# Mutating a minibinder against SepF

Our target is the cell division protein SepF, or possibly one domain of it, from an unclassified member of Candidatus Altiarchaeales. The site we begin with is a largely helical surface where acidic side chains lie among aliphatic ones.

Here is the target: MGVLDIFSGGKPGREEEIDINEFLEGISHVDEDTAKAWVEVMKLERAEDVDSITSKLEANNIVVIDISPMLKNKEGIKKSVMELKKVCLEIDGDIGRVSSHQIIAVPEGMRVRKS

And here is our 81-residue starting minibinder: SPTTIFIERKQKQLKELIREYQSGKITVKELLAELAGHLKEIRGEIREVEDKNPELYRQAKELGRQYRKVNTKPYRIHAAQ

Backbone model:
Amino acid sequence: MGVLDIFSGGKPGREEEIDINEFLEGISHVDEDTAKAWVEVMKLERAEDVDSITSKLEANNIVVIDISPMLKNKEGIKKSVMELKKVCLEIDGDIGRVSSHQIIAVPEGMRVRKS
Amino acid sequence: SPTTIFIERKQKQLKELIREYQSGKITVKELLAELAGHLKEIRGEIREVEDKNPELYRQAKELGRQYRKVNTKPYRIHAAQ
């Protein structure tokens, strides 16, 4: 299939189905970036930060989360971590404890393992 | 079912968003903002069907995966610059 075949269906009066995979391939060459994803280091300071963490996970990033700013708000931490666990389940990622004050959330295709 | 209608609608919306971006009608920043809103709705639907219908649950998660693929490709790099 040549370039002309790709555009032959753009005539008026017809909507062409978009091949999402082909679209993504056509754009990836434009942006030469060797990094596949980021490891984001973030703090959990308030409940709203869960939305920011979720956004990073949905962009295929790992997030290391320092919960020390909320240590005096144990119910807030519990609610935020439970919400992050639900998000990780929904995107087929994972979440786990790194240390007493740090947790890690990972996107699709990754799991947190204790060794 | 309501979830089937939801999934079909979201699939059409994704294709239209891509078309709008390809034609220059929306910017990459606008595309990413729309994707974030849709992803939130899709997570809600996944939770809604989680214990009700295994096939719809799998389809809703696959829909989310399709959206996240567009959300994680070079568009994110453009928006961050």
């Amino acid at each position: 299939m040549g370039v002309l075949d790709i555009f032959s269906g753009g005539k008026p009066g017809r909507e062409e189905e978009i091949d999402i995979n082909e679209f993504l391939e056509g754009i990836s060459h434009v942006d030469e970036d060797t990094a596949k994803a980021w490891v984001e280091v973030m703090k959990l300071e308030r409940a709203e930060d869960v939305d920011s963490i979720t956004s990073k996970l949905e962009a295929n990033n790992i997030v290391v989360i320092d919960i020390s700013p909320m240590l005096k708000n144990k119910e807030g931490i519990k609610k935020s971590v439970m919400e992050l666990k639900k998000v990780c389940l929904e995107i087929d990622g994972d979440i786990g404890r790194v240390s007493s004050h740090q947790i890690i959330a990972v996107p699709e295709g990754m799991r947190v393992r204790k060794s | 079912s309501p979830t089937t209608i939801f999934i079909e609608r979201k699939q059409k919306q994704l294709k239209e968003l891509i078309r709008e971006y390809q034609s220059g009608k929306i910017t990459v920043k606008e595309l990413l903002a729309e994707l974030a809103g849709h992803l939130k709705e899709i997570r809600g639907e996944i939770r809604e069907v989680e214990d009700k219908n295994p096939e719809l649950y799998r389809q809703a998660k696959e829909l989310g995966r399709q959206y996240r693929k567009v959300n994680t490709k070079p568009y994110r790099i453009h928006a961050a610059q």

Every structure and binding outcome we discuss is predicted, and none is measured.

At the outset, binder helices 2 and 3 meet the target around Glu58 and Glu90. Each variant is made from the best design so far, the incumbent, and compared with it. Mutated residues always belong to the binder.

## T4E and T72A

Thr4 in helix 1 has no consistent partner, while Thr72 in helix 3 rests on target Ala59 and Asn60. Mutating both is computed to be favorable, and we have a new incumbent. Glu4 stays free, Ala72 keeps target Ala59, and helix 1 gains contacts with target Ile18 and Ile20. Perhaps the smaller alanine lets the binder settle differently, though we cannot credit either mutation alone.

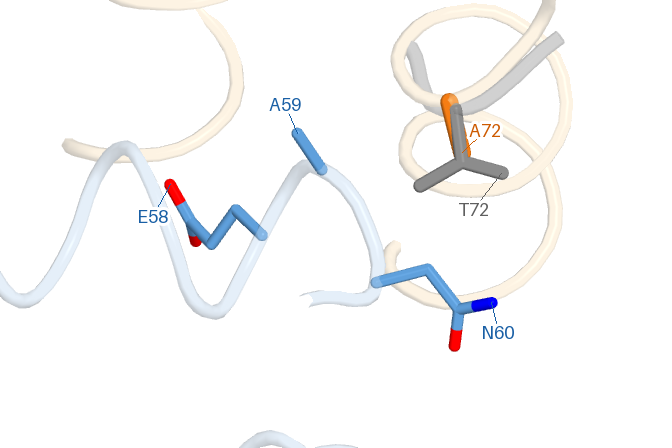
T72A, with the old side chain gray, the new one orange, and target Glu58, Ala59 and Asn60 blue. Each close-up shows one of several predicted models, with close polar atoms joined by dashes; a bond that most other predictions lack is treated as absent in the text.

## K61I

Lys61 in helix 3 forms a salt bridge with target Asp92 and a hydrogen bond to the backbone of target Leu89. With isoleucine, predicted affinity is about the same, so the incumbent stays. Ile61 leans on target Glu90, and that packing may offset the lost polar bonds.

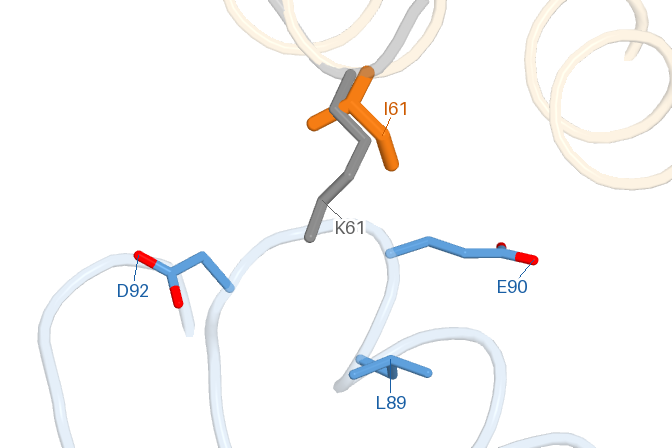
K61I beside target Leu89, Glu90 and Asp92.

## K15H and R76Y

Lys15 in helix 1 lies against target Ile18 and Ile20, and Arg76 in helix 3 against target Asp31. This variant roughly ties in silico and is not kept. His15 only grazes target Ile18, while Tyr76 finds target Phe23 and Ile27. New aromatic packing may balance the losses elsewhere.

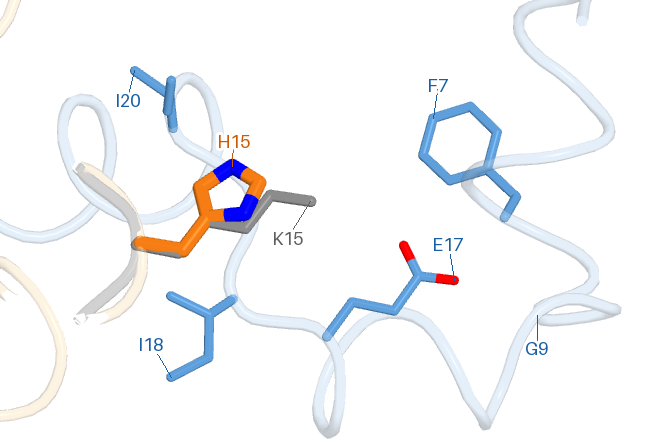
K15H with target residues including Glu17, Ile18 and Ile20.

## I18M and Q22K

In helix 1, the binder's Ile18 touches the target's Ile18, Ile20 and Phe23, and binder Gln22 shares that phenylalanine. The modelled interface improves, and we carry both mutations forward. Met18 keeps the same partners, while Lys22 adds a hydrogen bond to the backbone of target Gly26. Binder Gln66 and Lys69 also reach target Ile20. Methionine's flexibility, the new bond, or both could be responsible.

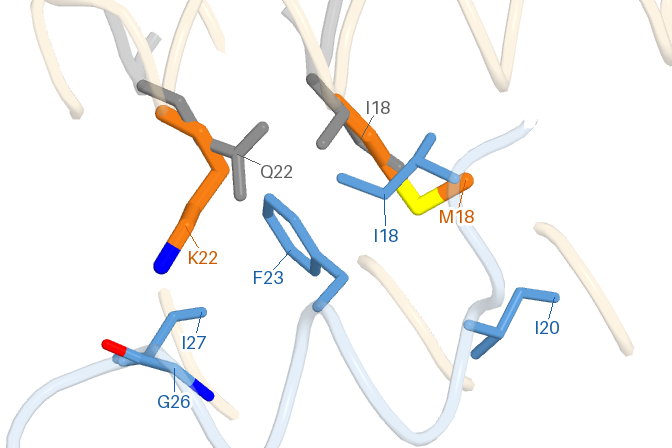
I18M and Q22K among target Ile18, Ile20, Phe23, Gly26 and Ile27.

## K15Y and Q66E

Lys15 now touches target Ile18, and Gln66 in helix 3 touches target Ile20. This pair is expected to reduce affinity. Neither replacement holds a contact. A carboxylate may be a poor neighbor for isoleucine, or the tyrosine may not fit.

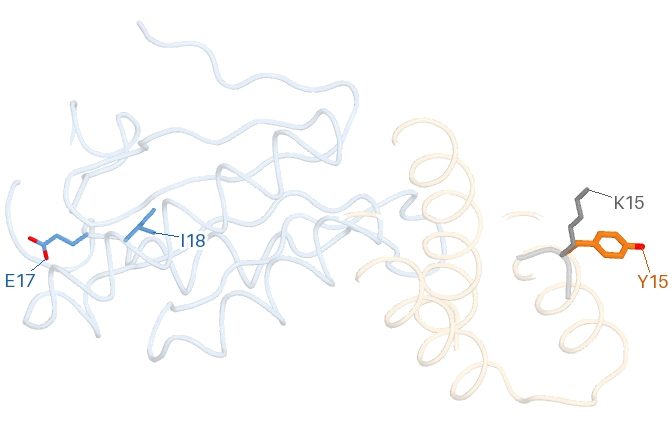
K15Y near target Glu17 and Ile18.

## K15E and I46E

We return to Lys15, on target Ile18, along with Ile46 in helix 2, which sits against target Glu90. Predicted affinity is far lower. The binder cannot be placed reliably, so we have no new contacts to read, but repulsion between Glu46 and target Glu90 is a plausible contributor.

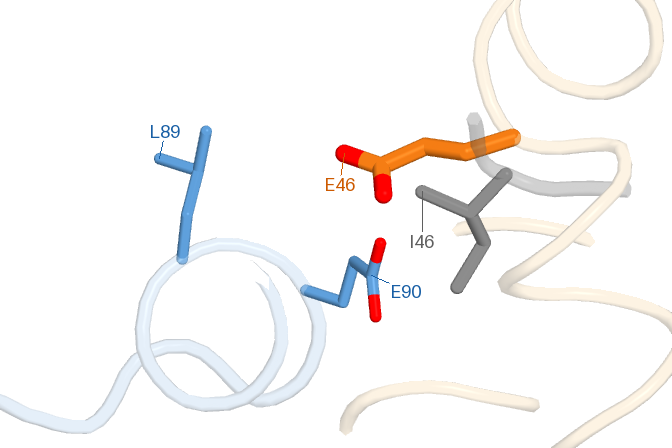
I46E overlaid on the incumbent's pose, by target Leu89 and Glu90.

## Y57N and R76A

In helix 3, Tyr57 brushes target Leu89. Arg76 pairs with target Asp31, bonds to the backbone of target Lys36, and lies against that lysine and Trp38. The variant underperforms in silico. Both new residues lack steady partners, the binder shifts, and helix 1 loses contacts. Alanine may be too short to do the job of arginine or tyrosine, although Y57N could also contribute.

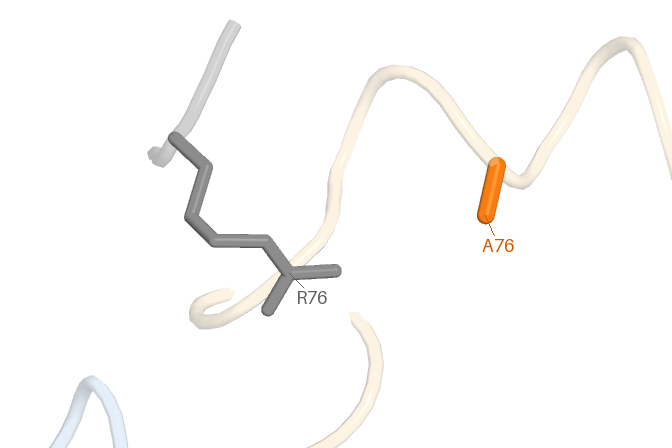
R76A, with the incumbent overlaid on the variant's pose and no target residue near enough to draw.

## Q59E

Gln59 in helix 3 has no lasting contact with the target. Its mutation is computed to be unfavorable. Glu59 has no partner either, so local contacts do not explain this. Added negative charge near an acidic target is one possibility.

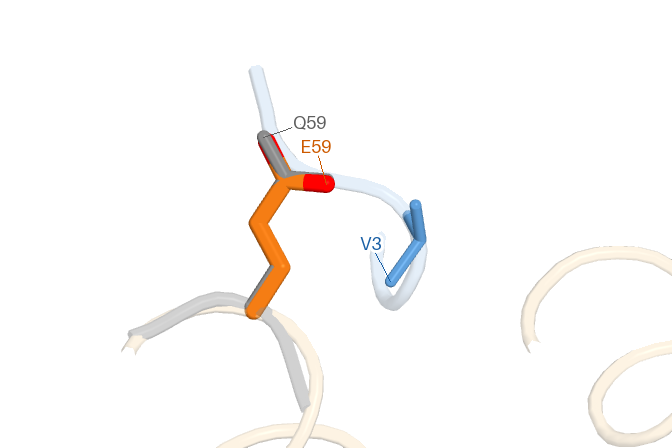
Q59E with target Val3.

## L39Y and R68Q

Leu39 in helix 2 and Arg68 in helix 3 both press on target Glu58. Arg68 also touches target Ile91, bonds to its backbone, and pairs with target Glu108. The modelled interface deteriorates sharply, and no dependable pose emerges. Tyrosine may crowd the site, and glutamine cannot make the salt bridge, but we cannot separate these effects.

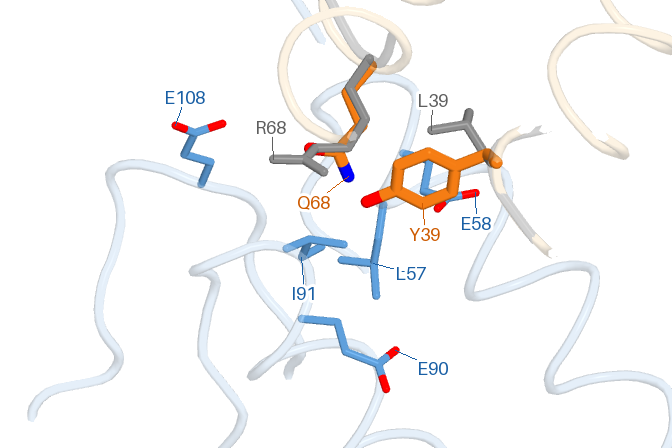
L39Y and R68Q overlaid on the incumbent's pose, near target Glu58, Ile91 and Glu108.

## L14Y and K73T

Leu14 in helix 1 skims target Ile20. Lys73 in helix 3 stretches across target Leu24, Ile27 and Asp31, bonding to that leucine's backbone. Here predicted affinity is lower. Neither replacement stays engaged, and the pose shifts. Threonine plausibly lacks the reach, though tyrosine's bulk may matter too.

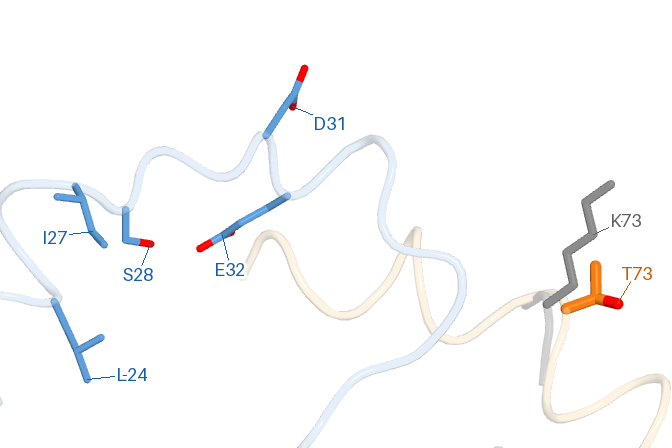
K73T with target residues including Leu24, Ile27 and Asp31.

## K22L and N71D

Lys22 touches target Phe23 and bonds to the target backbone at Gly26, while Asn71 in helix 3 bonds to it at Glu58. These mutations are expected to reduce affinity greatly. Both positions disengage and the binder moves. Neither new side chain normally donates a hydrogen bond, which may explain the loss.

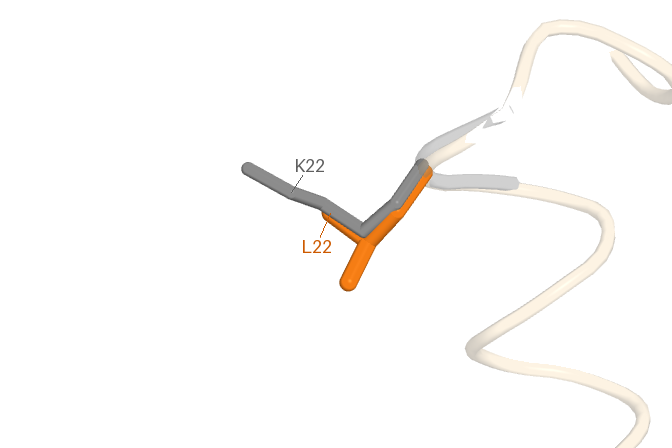
K22L, with the incumbent superimposed on the variant's pose and no target residue in drawing range.

## R43E and E50Q

In helix 2, Arg43 forms a salt bridge with target Glu58 and lies on target Val87 and Glu90, while Glu50 just reaches target Leu89. The variant underperforms badly in silico, with no trustworthy placement. Reversing a charge between target glutamates is the likelier cause, although it is not tested alone.

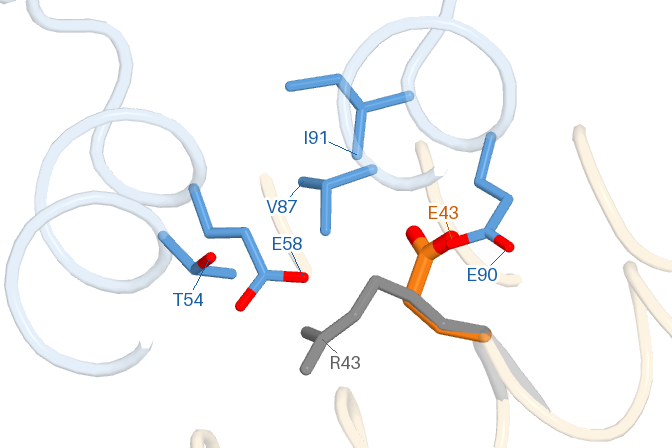
R43E overlaid on the incumbent's pose, facing target Glu58, Val87 and Glu90.

## Y21P and Y57F

Tyr21 in helix 1 meets target Phe23, and Tyr57 lightly touches target Leu89. The pair is computed to be strongly unfavorable. The binder adopts a different pose, with neither new residue engaged. We might suspect proline, which removes an aromatic ring and tends to break helices.

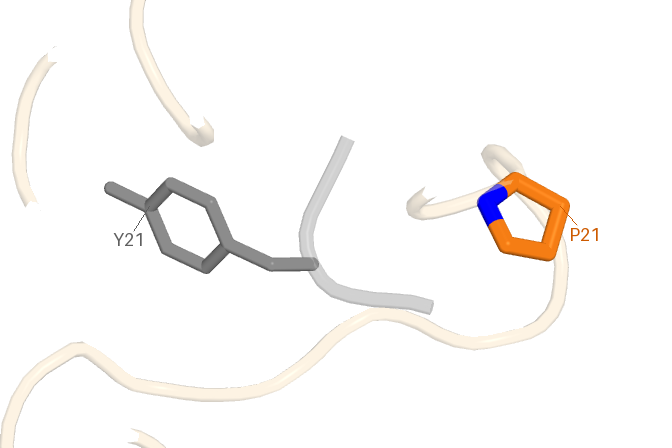
Y21P, with the incumbent laid over the variant's pose and no target residue close enough to show.

## L14V and R47Q

Leu14 has marginal contact with target Ile20. Arg47 in helix 2 bridges target Glu83 and Glu90 while lying against the like-charged target Lys86. Predicted affinity is much lower, and the pose is uncertain. Losing the salt bridges seems more costly than shortening the leucine, but that remains an inference.

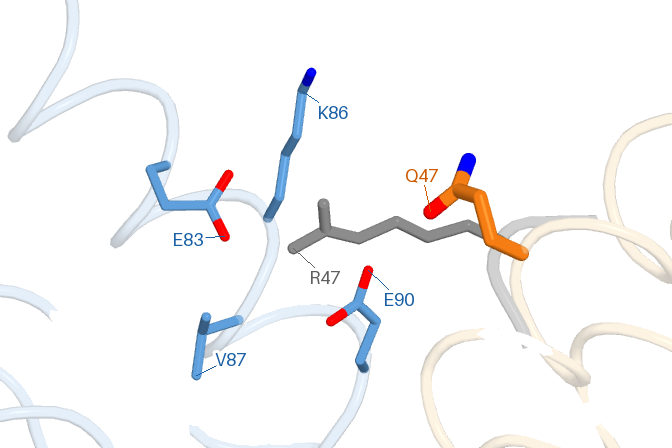
R47Q overlaid on the incumbent's pose, with target Glu83, Lys86, Val87 and Glu90.

## L39Y and Q66I

Leu39 rests on target Glu58, and Gln66 on target Ile20. The modelled interface deteriorates severely, leaving no reliable pose. Both variants containing Tyr39 behave this way, which suggests the ring fits poorly, though each carries another mutation.

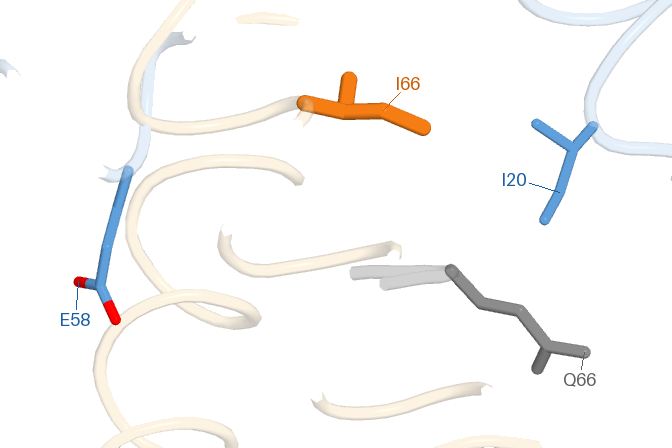
Q66I overlaid on the incumbent's pose, with target Ile20 and Glu58.

## L39A

Now Leu39, the neighbor of target Glu58, changes by itself. Alanine is expected to reduce affinity by a large margin. It scarcely reaches that glutamate, and binder Arg19 and Lys69 lose hydrogen bonds elsewhere. Together with the tyrosine variants, this suggests a space that suits leucine's size.

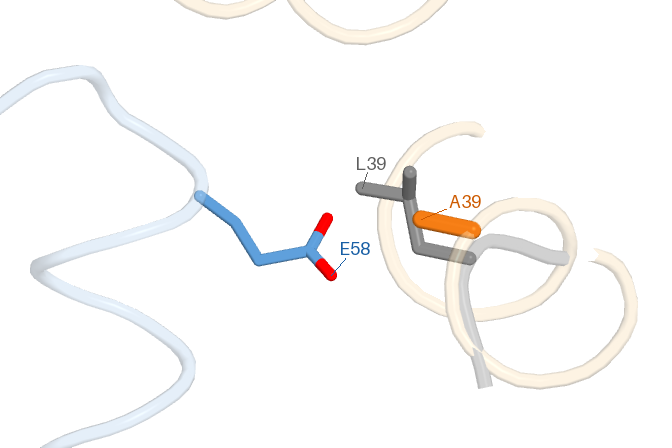
L39A next to target Glu58.

## P74M

Pro74 in helix 3 sits against target Ile27. The methionine variant outperforms the incumbent in silico and replaces it. Met74 reaches target Phe23, while binder Gln11, Leu14 and Lys15 engage target Glu16, Ile20 and Asp19, respectively, and contacts with target Ile18 fall away. Removing proline may relax the helix while supplying a flexible, nonpolar partner for the ring.

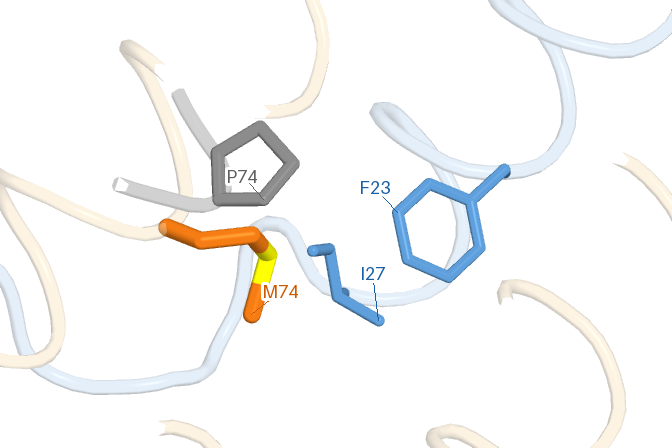
P74M beside target Phe23 and Ile27.

## K22R and E55Y

Lys22 now lies across target Phe23 and Ile27, and Glu55 in helix 3 grazes target Pro12. Predicted affinity is essentially unchanged, so we keep the incumbent. Arg22 retains target Phe23, and Tyr55 has no steady partner. One long, basic side chain can apparently stand in for another.

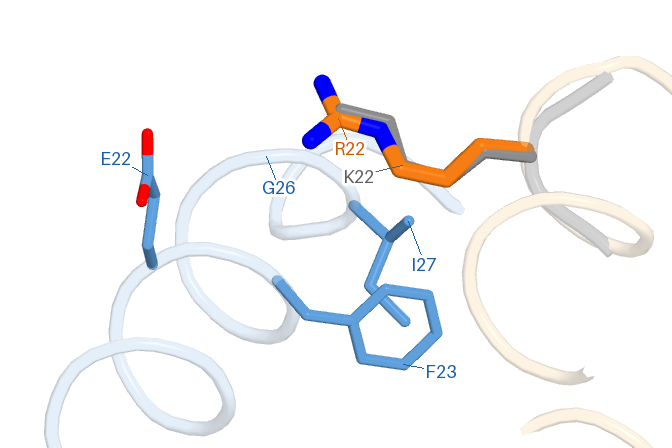
K22R near target Glu22, Phe23, Gly26 and Ile27.

## What SepF asks of a binder

The best design carries T4E, I18M, Q22K, T72A and P74M. It far outperforms the start in silico, and its interface is predicted with confidence.

Here is its sequence: SPTEIFIERKQKQLKELMREYKSGKITVKELLAELAGHLKEIRGEIREVEDKNPELYRQAKELGRQYRKVNAKMYRIHAAQ

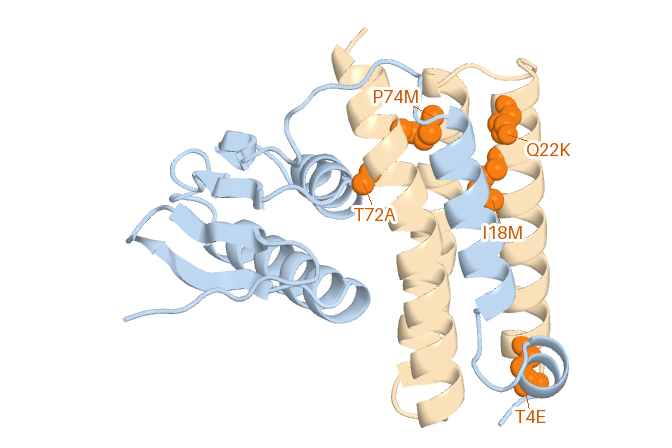
The final complex, with the target pale blue, the binder pale orange, and side chains changed from the start as orange spheres.

So what do the predictions favor? On the acidic surface, they favor long, positive side chains: binder Arg43 for target Glu58, binder Arg47 for target Glu83 and Glu90, and binder Arg68 for target Glu108. Beside these, they favor a hydrogen bond donor at binder position 71. That evidence comes from paired mutations, whereas a single mutation supports keeping leucine at 39.

Over target Ile20, Phe23, Leu24 and Ile27, they favor nonpolar packing from binder Met18, Tyr21 and Met74, bordered by long side chains at 22, 69 and 73. Methionine in place of proline at 74 is the one gain we can assign to a single mutation. Binder position 76 appears to suit a large residue, with arginine reaching target Glu32, Lys36 and Trp38, while position 61 tolerates losing its salt bridge.

Finally, the predictions argue against adding acidic residues in or near the interface, introducing proline into helix 1, shortening the long contact residues, and making position 39 much smaller or, probably, much bulkier.